# Changing a minibinder against FliW

The target is flagellar assembly factor FliW from Novibacillus thermophilus.

Target sequence: MTHYQTAYMGEVDIPDDDQIVFPAGLPGWPDRTRFAVLFHEEMWPFYHLQSLEEAQLCFLTVDPFAFFRDYDFQLPEAIVEQLEIHAPEDIWVRNIVVVAEDFRQSTVNLQAPVVINHRRRLGRQVILNDSRYAVKHPLFSKQAAGSGER

Starting binder: EIIRISAEDFYKLNGKKFREIKEEEAEKIFKHLVKFMERNLKEGKPNLTLKEMVEDYKKEKEEQ

Computed backbone of the complex, before any changes:
């Protein structure tokens, strides 16, 4: 159990066994490799992916399946091997949310899910080769429909 | 071997039935989360922990 300061969520205690290693880092931070997933049930389906190396570095993420029932993808074999995945049960999927000034305009990156083997505690952002999924997909459909009708 | 990931697999892995969120509920939670994060980032005020933020959210819901 190690105590961490975070910029967005105050003080947190993280069991050493809950740390997740991202050998390639995350977007823009290839040298930041240790993260934790912070969660409270009342805030489902939102999760924070908090750097354990940089208090200011935290990604707001979402369980994409809670919003997008038809979201599906194939993991490349290289990723399956790198993350030591043996079954779907090994996997958590978290998609990064970009918060807009008007929160109704916020987006989720469906093209590049963050994939975590929670049993091995290994993670990686995976870029899908799938034209169905956008980097800046509207998180909320109603305001996106009002503004994106063209 | 190719591993395909879908919503059904993830709900089975959590030991729960299929679970979706209504957009209106998600908006309330998201709005509160964003305000909480902005508060903690902007000010010299005492940082609220995630647990304290959740308790604050519950109070707001019960007051209307």
């Amino acid at each position: 159990m190690t105590h961490y300061q975070t910029a967005y969520m105050g003080e947190v205690d993280i069991p050493d066994d809950d740390q997740i290693v991202f050998p390639a880092g995350l977007p823009g931070w290839p040298d930041r490799t240790r993260f934790a997933v912070l969660f409270h049930e009342e805030m489902w389906p939102f999760y924070h992916l908090q750097s354990l190396e940089e208090a200011q570095l935290c990604f707001l993420t979402v369980d994409p399946f809670a919003f997008f029932r038809d979201y599906d993808f194939q993991l490349p074999e290289a990723i399956v091997e790198q993350l030591e995945i043996h079954a779907p049960e090994d996997i958590w999927v978290r998609n990064i949310v970009v918060v807009a000034e008007d929160f109704r305009q916020s987006t989720v990156n469906l093209q590049a899910p963050v994939v975590i083997n929670h049993r091995r505690r290994l993670g990686r952002q995976v870029i899908l080769n799938d034209s169905r999924y956008a980097v800046k997909h509207p998180l909320f459909s109603k305001q996106a429909a009002g503004s994106g009708e063209r | 071997e190719i591993i395909r990931i879908s919503a059904e697999d993830f709900y089975k892995l959590n030991g729960k039935k299929f679970r979706e969120i209504k957009e209106e509920e998600a908006e309330k939670i998201f709005k509160h989360l964003v305000k909480f994060m902005e508060r903690n980032l902007k000010e010299g005020k005492p940082n609220l922990t995630l647990k304290e933020m959740v308790e604050d959210y519950k109070k707001e819901k019960e007051e209307q």

All structures and outcomes here are predictions, and none rests on a binding measurement.

## Trial 1: E1N+L13E+L48K

Problem: What does E1N+L13E+L48K do to the starting binder?

Solution: It is predicted to improve binding and becomes the parent sequence. The contacts do not explain why. Binder N1 loses a backbone hydrogen bond to target E77 but stays against it. E13 gives up leucine's contact with target P88 and sits near the like-charged E89, while position 48 remains peripheral.

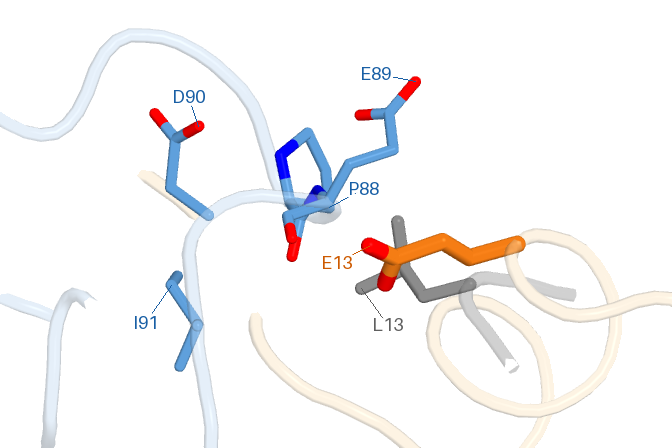
L13E beside target P88 and E89, with the old side chain gray, the new one orange and target residues blue. Dashes in these pictures mark polar contacts in a single prediction; some don't hold up in repeat predictions, and the text doesn't count them.

## Trial 2: I21M+V54Y

Problem: How does the parent sequence respond to I21M+V54Y?

Solution: The pair is computed to be strongly unfavorable and is dropped. In the binder's loop, I21 lies against target W44, P45, A66 and F67 and shares a backbone hydrogen bond with A66; methionine keeps only W44. Tyrosine at 54 loses target H40 and M43. Both sites may prefer compact, branched side chains.

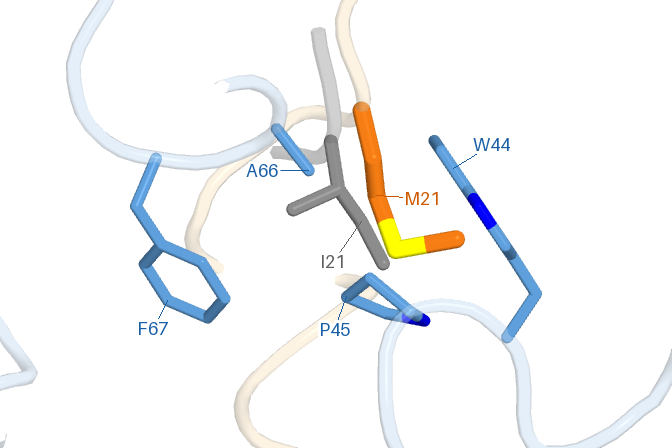
I21M with target W44, P45, A66 and F67.

## Trial 3: I2V+R4K+F30M

Problem: What follows from I2V+R4K+F30M?

Solution: These changes are predicted to be tolerated, with no clear gain, so the parent sequence stays. Binder V2 still touches target Q74, and K4 touches D72 without arginine's salt bridge. M30 reaches less of the hydrophobic patch but retains target F46, V99, F103 and F140, which may suffice.

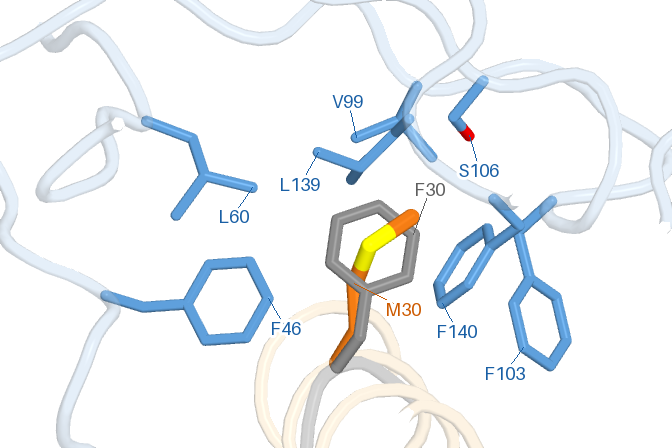
F30M among target F46, V99, F103 and F140.

## Trial 4: I29A+L33K+L41Y

Problem: What happens with I29A+L33K+L41Y, all in the binder's second helix?

Solution: The set is predicted to be severely damaging and is discarded. In the parent sequence, I29 and L33 cover target M43 and F46, and L41 meets A7 and Y8. The variant cannot be placed reliably, so its contacts are unknown. Shrinking one hydrophobic side chain and charging its neighbor is a plausible cause.

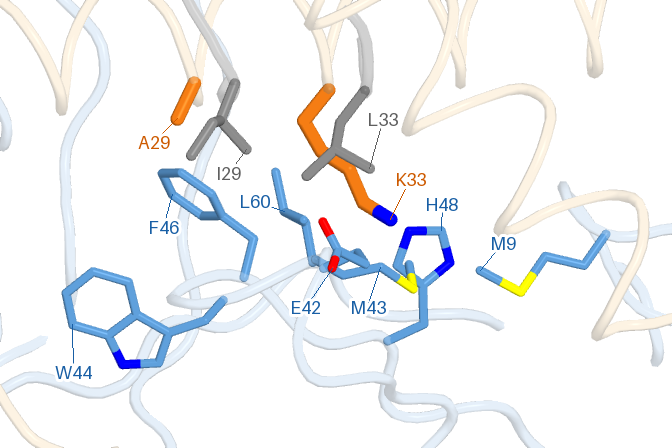
L33K and I29A near target M43, F46 and H48.

## Trial 5: Y11R+K31R+L33S

Problem: How does Y11R+K31R+L33S fare?

Solution: It is expected to hurt badly and is not kept. Binder S33 hydrogen-bonds to target H48 but leaves M43 and F46, again suggesting that this position needs a hydrophobic residue. R11 loses tyrosine's hydrogen bond to the target's F65 backbone and approaches the positive R69. Position 31 still touches target F103.

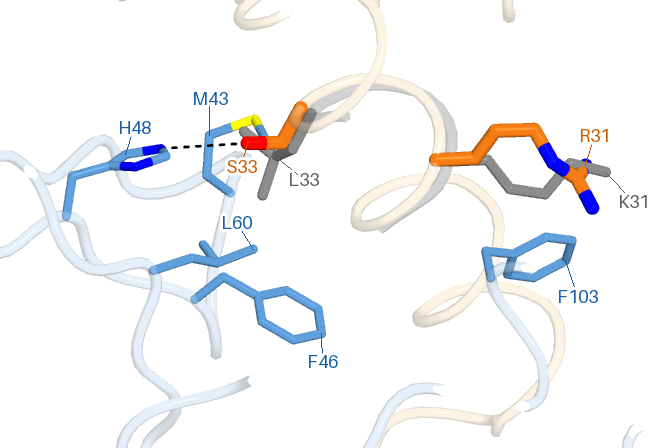
L33S and K31R with target M43, F46, H48 and F103.

## Trial 6: I5L+E23D+E27D

Problem: What is the effect of I5L+E23D+E27D?

Solution: The combination is predicted to impair binding and is dropped. Binder L5 preserves isoleucine's contacts and adds target I91. D23, probably too short, loses glutamate's contact with target F140 and hydrogen bonds to S141. D27 also leaves F140, though it gains a salt bridge to target R104.

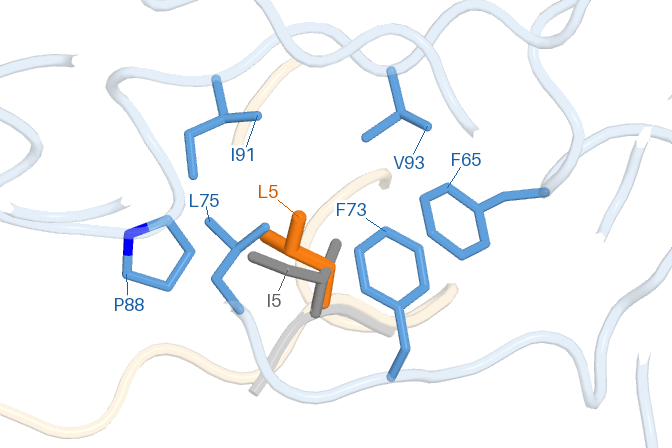
I5L against target F65, F73, L75 and I91.

## Trial 7: E20Q+E23D+A26N

Problem: Where does E20Q+E23D+A26N lead?

Solution: The result is computed to be highly unfavorable, and the parent sequence stands. Binder D23 again loses the hydrogen bonds to target S141. Q20 gains one to the target's F67 backbone, while N26 puts a polar amide against F67 and F140, aromatic rings that may suit alanine better.

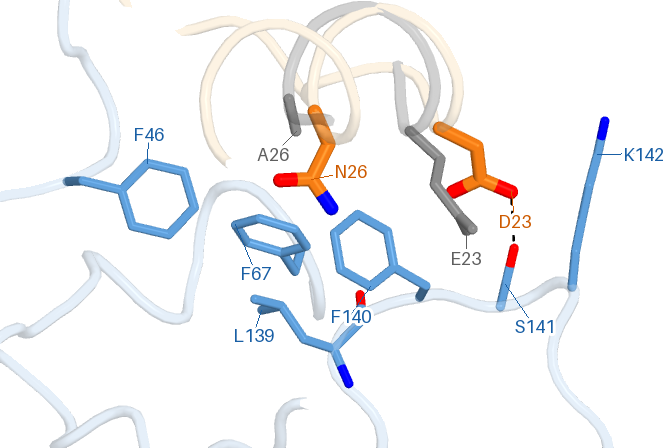
E23D and A26N near target F67, F140 and S141.

## Trial 8: F10E+K48N+L50G

Problem: What should we expect of F10E+K48N+L50G?

Solution: It is expected to hurt and is set aside. None of the new residues holds a steady contact. Binder F10 had covered target F65, I91 and V93, and L50 had covered M9, F39 and H40. Losing these nonpolar contacts probably matters more than replacing the peripheral K48.

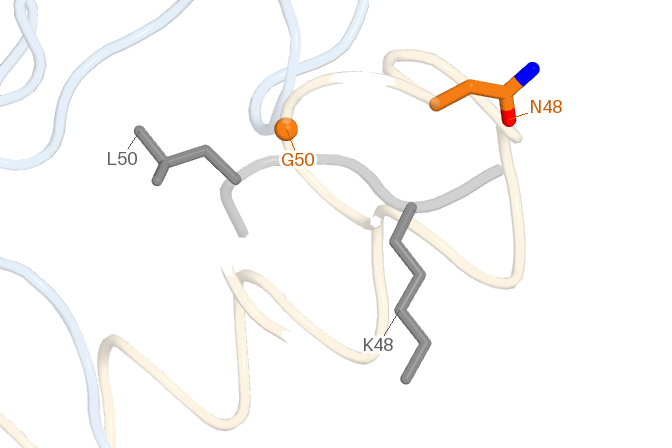
L50G and K48N, with the old binder laid onto the new pose and no target residue close enough to draw.

## Trial 9: Y11V+E20V+K31F

Problem: How does Y11V+E20V+K31F compare with the parent sequence?

Solution: It is predicted to be damaging and is not adopted. Binder V20 rests on target R69, and F31 meets F103 as lysine does. The clearest loss is at 11, where valine has no hydroxyl to hydrogen-bond with the target's F65 backbone.

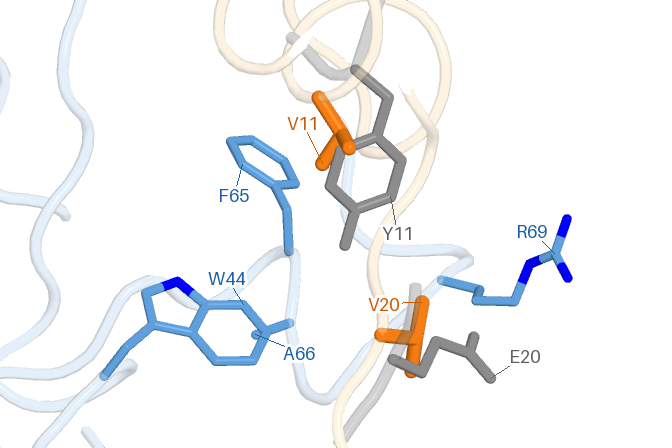
E20V and Y11V near target F65, A66 and R69.

## Trial 10: I2D+E13D+R19N

Problem: What comes of I2D+E13D+R19N?

Solution: These changes are computed to be unfavorable and are dropped. Binder D2 trades target Q74 for P76 and a hydrogen bond to the E77 backbone. The shorter D13 and N19 lose target E89 and W44, respectively, so reduced reach may contribute.

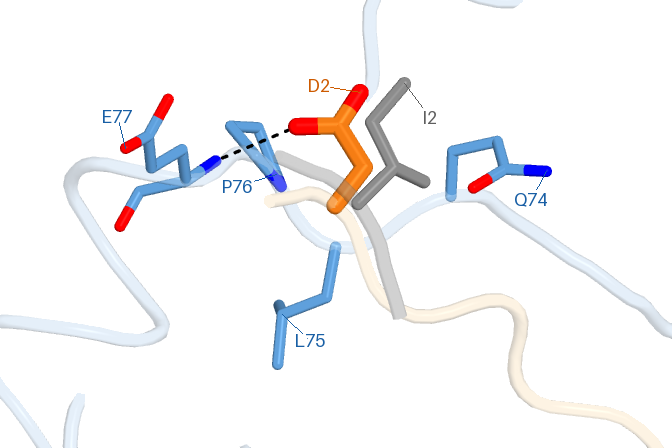
I2D beside target Q74, P76 and E77.

## Trial 11: N14Q+E27L

Problem: What does N14Q+E27L do?

Solution: The pair is predicted to be advantageous and enters the parent sequence. Binder N14 has no steady contact, whereas the longer glutamine touches target E89 and hydrogen-bonds to the backbone of P88 and I91. L27 shifts from target F103 to R104 and keeps F140, whose ring may prefer a nonpolar neighbor. Either change could be responsible.

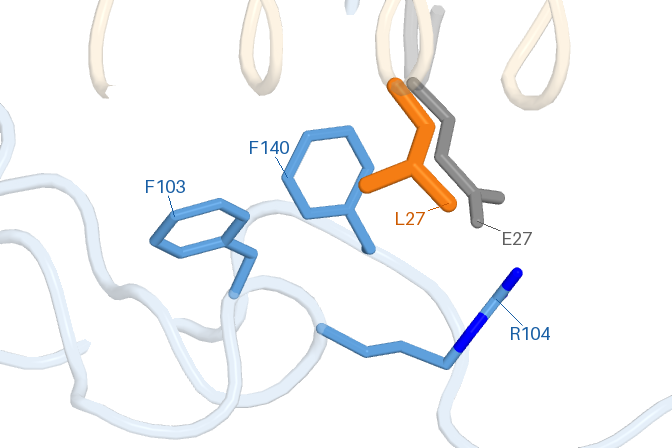
E27L with target F103, R104 and F140.

## Trial 12: E23R+M37I

Problem: How does the binder take E23R+M37I?

Solution: Binding is predicted to be impaired, so the parent sequence stays. Binder R23 hydrogen-bonds to the target backbone at F67, L139 and S141, but loses glutamate's bond to the S141 side chain. I37 keeps target Y8 and loses H48. The new hydrogen bonds apparently do not compensate.

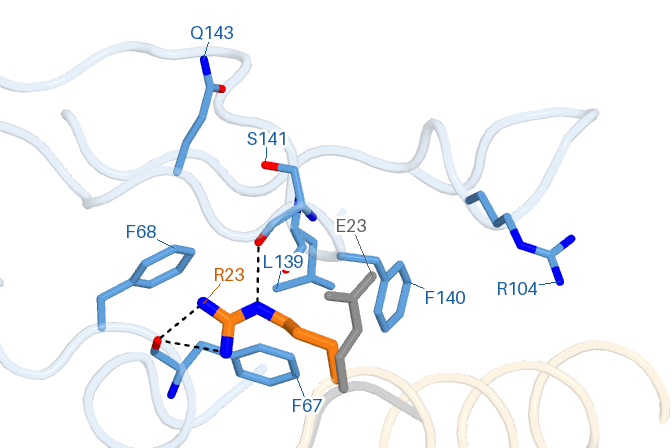
E23R among target F67, L139, F140 and S141.

## Trial 13: I2E+A7W+Q14E

Problem: What results from I2E+A7W+Q14E?

Solution: The set is expected to hurt and is discarded. Binder E14 lacks glutamine's amide donor, loses the hydrogen bonds to the target backbone and brings negative charge near E89. E2 leaves target Q74, while W7 finds no partners beyond alanine's F65 and R69.

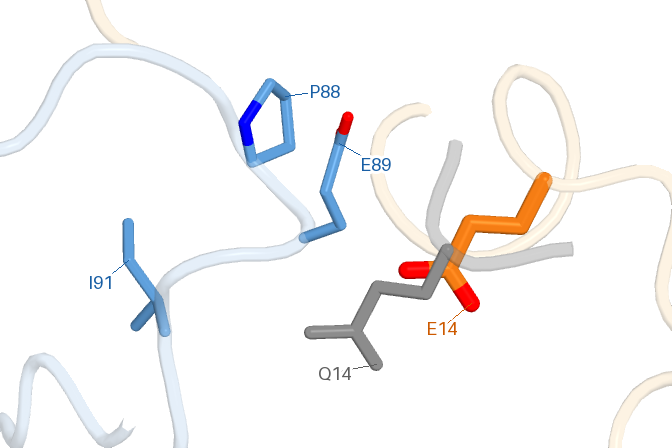
Q14E beside target P88, E89 and I91.

## Trial 14: E8L+K31Q

Problem: What is the outcome of E8L+K31Q?

Solution: It is computed to be unfavorable and is not kept. Both changes remove a binder charge. L8 cannot form glutamate's salt bridge to target R69, while Q31 still touches F103. The bridge is a possible explanation, though neither change is tested alone.

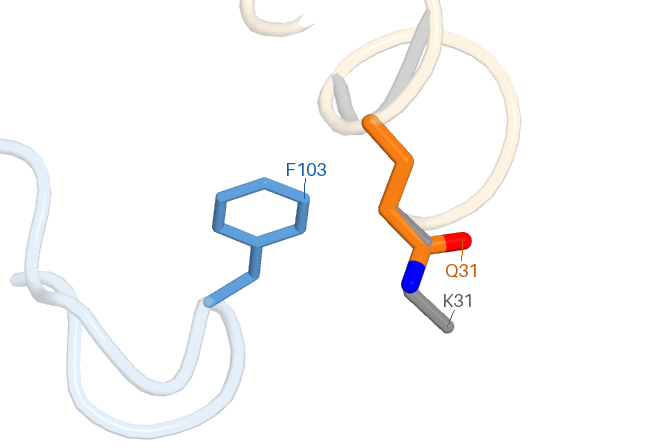
K31Q against target F103.

## Trial 15: F10M+L33I+L50M

Problem: How does F10M+L33I+L50M turn out?

Solution: It is expected to help and becomes the parent sequence. Binder M10 keeps target F65 and I91, I33 keeps M43 and F46 but leaves H48, and M50 keeps M9, L38, F39 and H40. All stay hydrophobic and may simply fit better, since the contacts offer no clear reason. The E8 salt bridge disappears, so it seems dispensable.

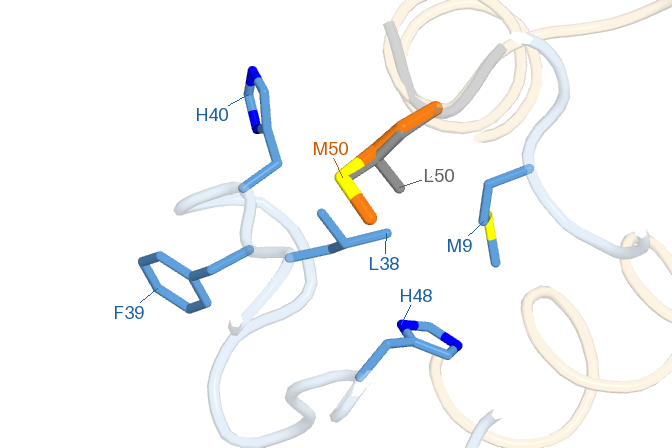
L50M with target M9, L38, F39 and H40.

## Trial 16: E13A+F30L

Problem: What does E13A+F30L bring?

Solution: The pair is predicted to be tolerated without clear benefit, and the parent sequence is retained. Binder A13 touches target P88 and E89, where glutamate now has no steady contact. L30 keeps only target F46 and F140. As with methionine, a smaller hydrophobic residue appears adequate here.

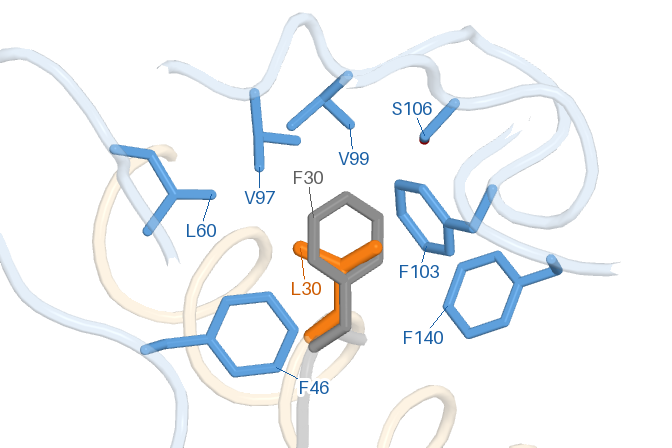
F30L near target F46, V99, F103 and F140.

## Trial 17: F18P+E20I+P46K

Problem: What happens with F18P+E20I+P46K, all in binder loops?

Solution: The effect is computed to be roughly neutral, and the changes are not adopted. Binder P18 loses target F65 and R69. I20 exchanges a salt bridge with R69 for packing against A66 and R69, perhaps offsetting that loss. Position 46 stays clear of the target.

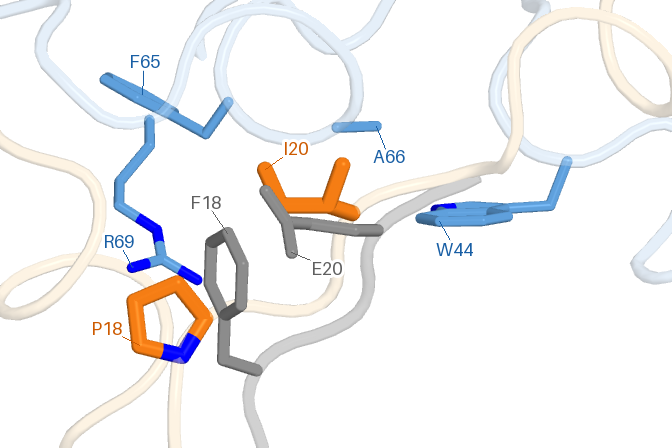
E20I and F18P near target F65, A66 and R69.

## The final design

The best design comes from trial 15 and carries E1N+F10M+L13E+N14Q+E27L+L33I+L48K+L50M. It is predicted to bind far better than the starting binder, with a confidently modelled interface.

Final binder: NIIRISAEDMYKEQGKKFREIKEEEALKIFKHIVKFMERNLKEGKPNKTMKEMVEDYKKEKEEQ

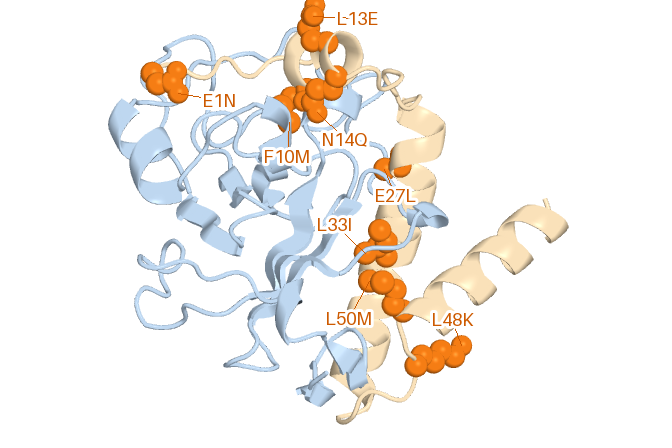
The final complex, with the target pale blue, the binder pale orange and side chains that differ from the start as orange spheres.

## What FliW wants from a binder

Because changes come in groups, preferences at single positions are inferences. The predictions favor a hydrophobic second helix, with binder I29 and I33 on target M43 and F46, leucine at 27 on F140, and phenylalanine, methionine or leucine at 30. On either side, they favor nonpolar residues at binder 5 and 10 against target F65 and I91, isoleucine at 21 on W44, and methionine at 50 and valine at 54 around H40. The binder's N-terminal segment pairs its backbone with target F73 and L75.

The favored polar contacts are specific: binder Y11 near target D63 and F65, Q14 near E89, and E23 hydrogen-bonded to S141.

The predictions argue against polar, charged or tiny replacements at binder 10, 29, 33 and 50, acids at 2 and 14, and aspartate or arginine at 23. A new hydrogen bond or salt bridge is not, in itself, a sign of better predicted binding.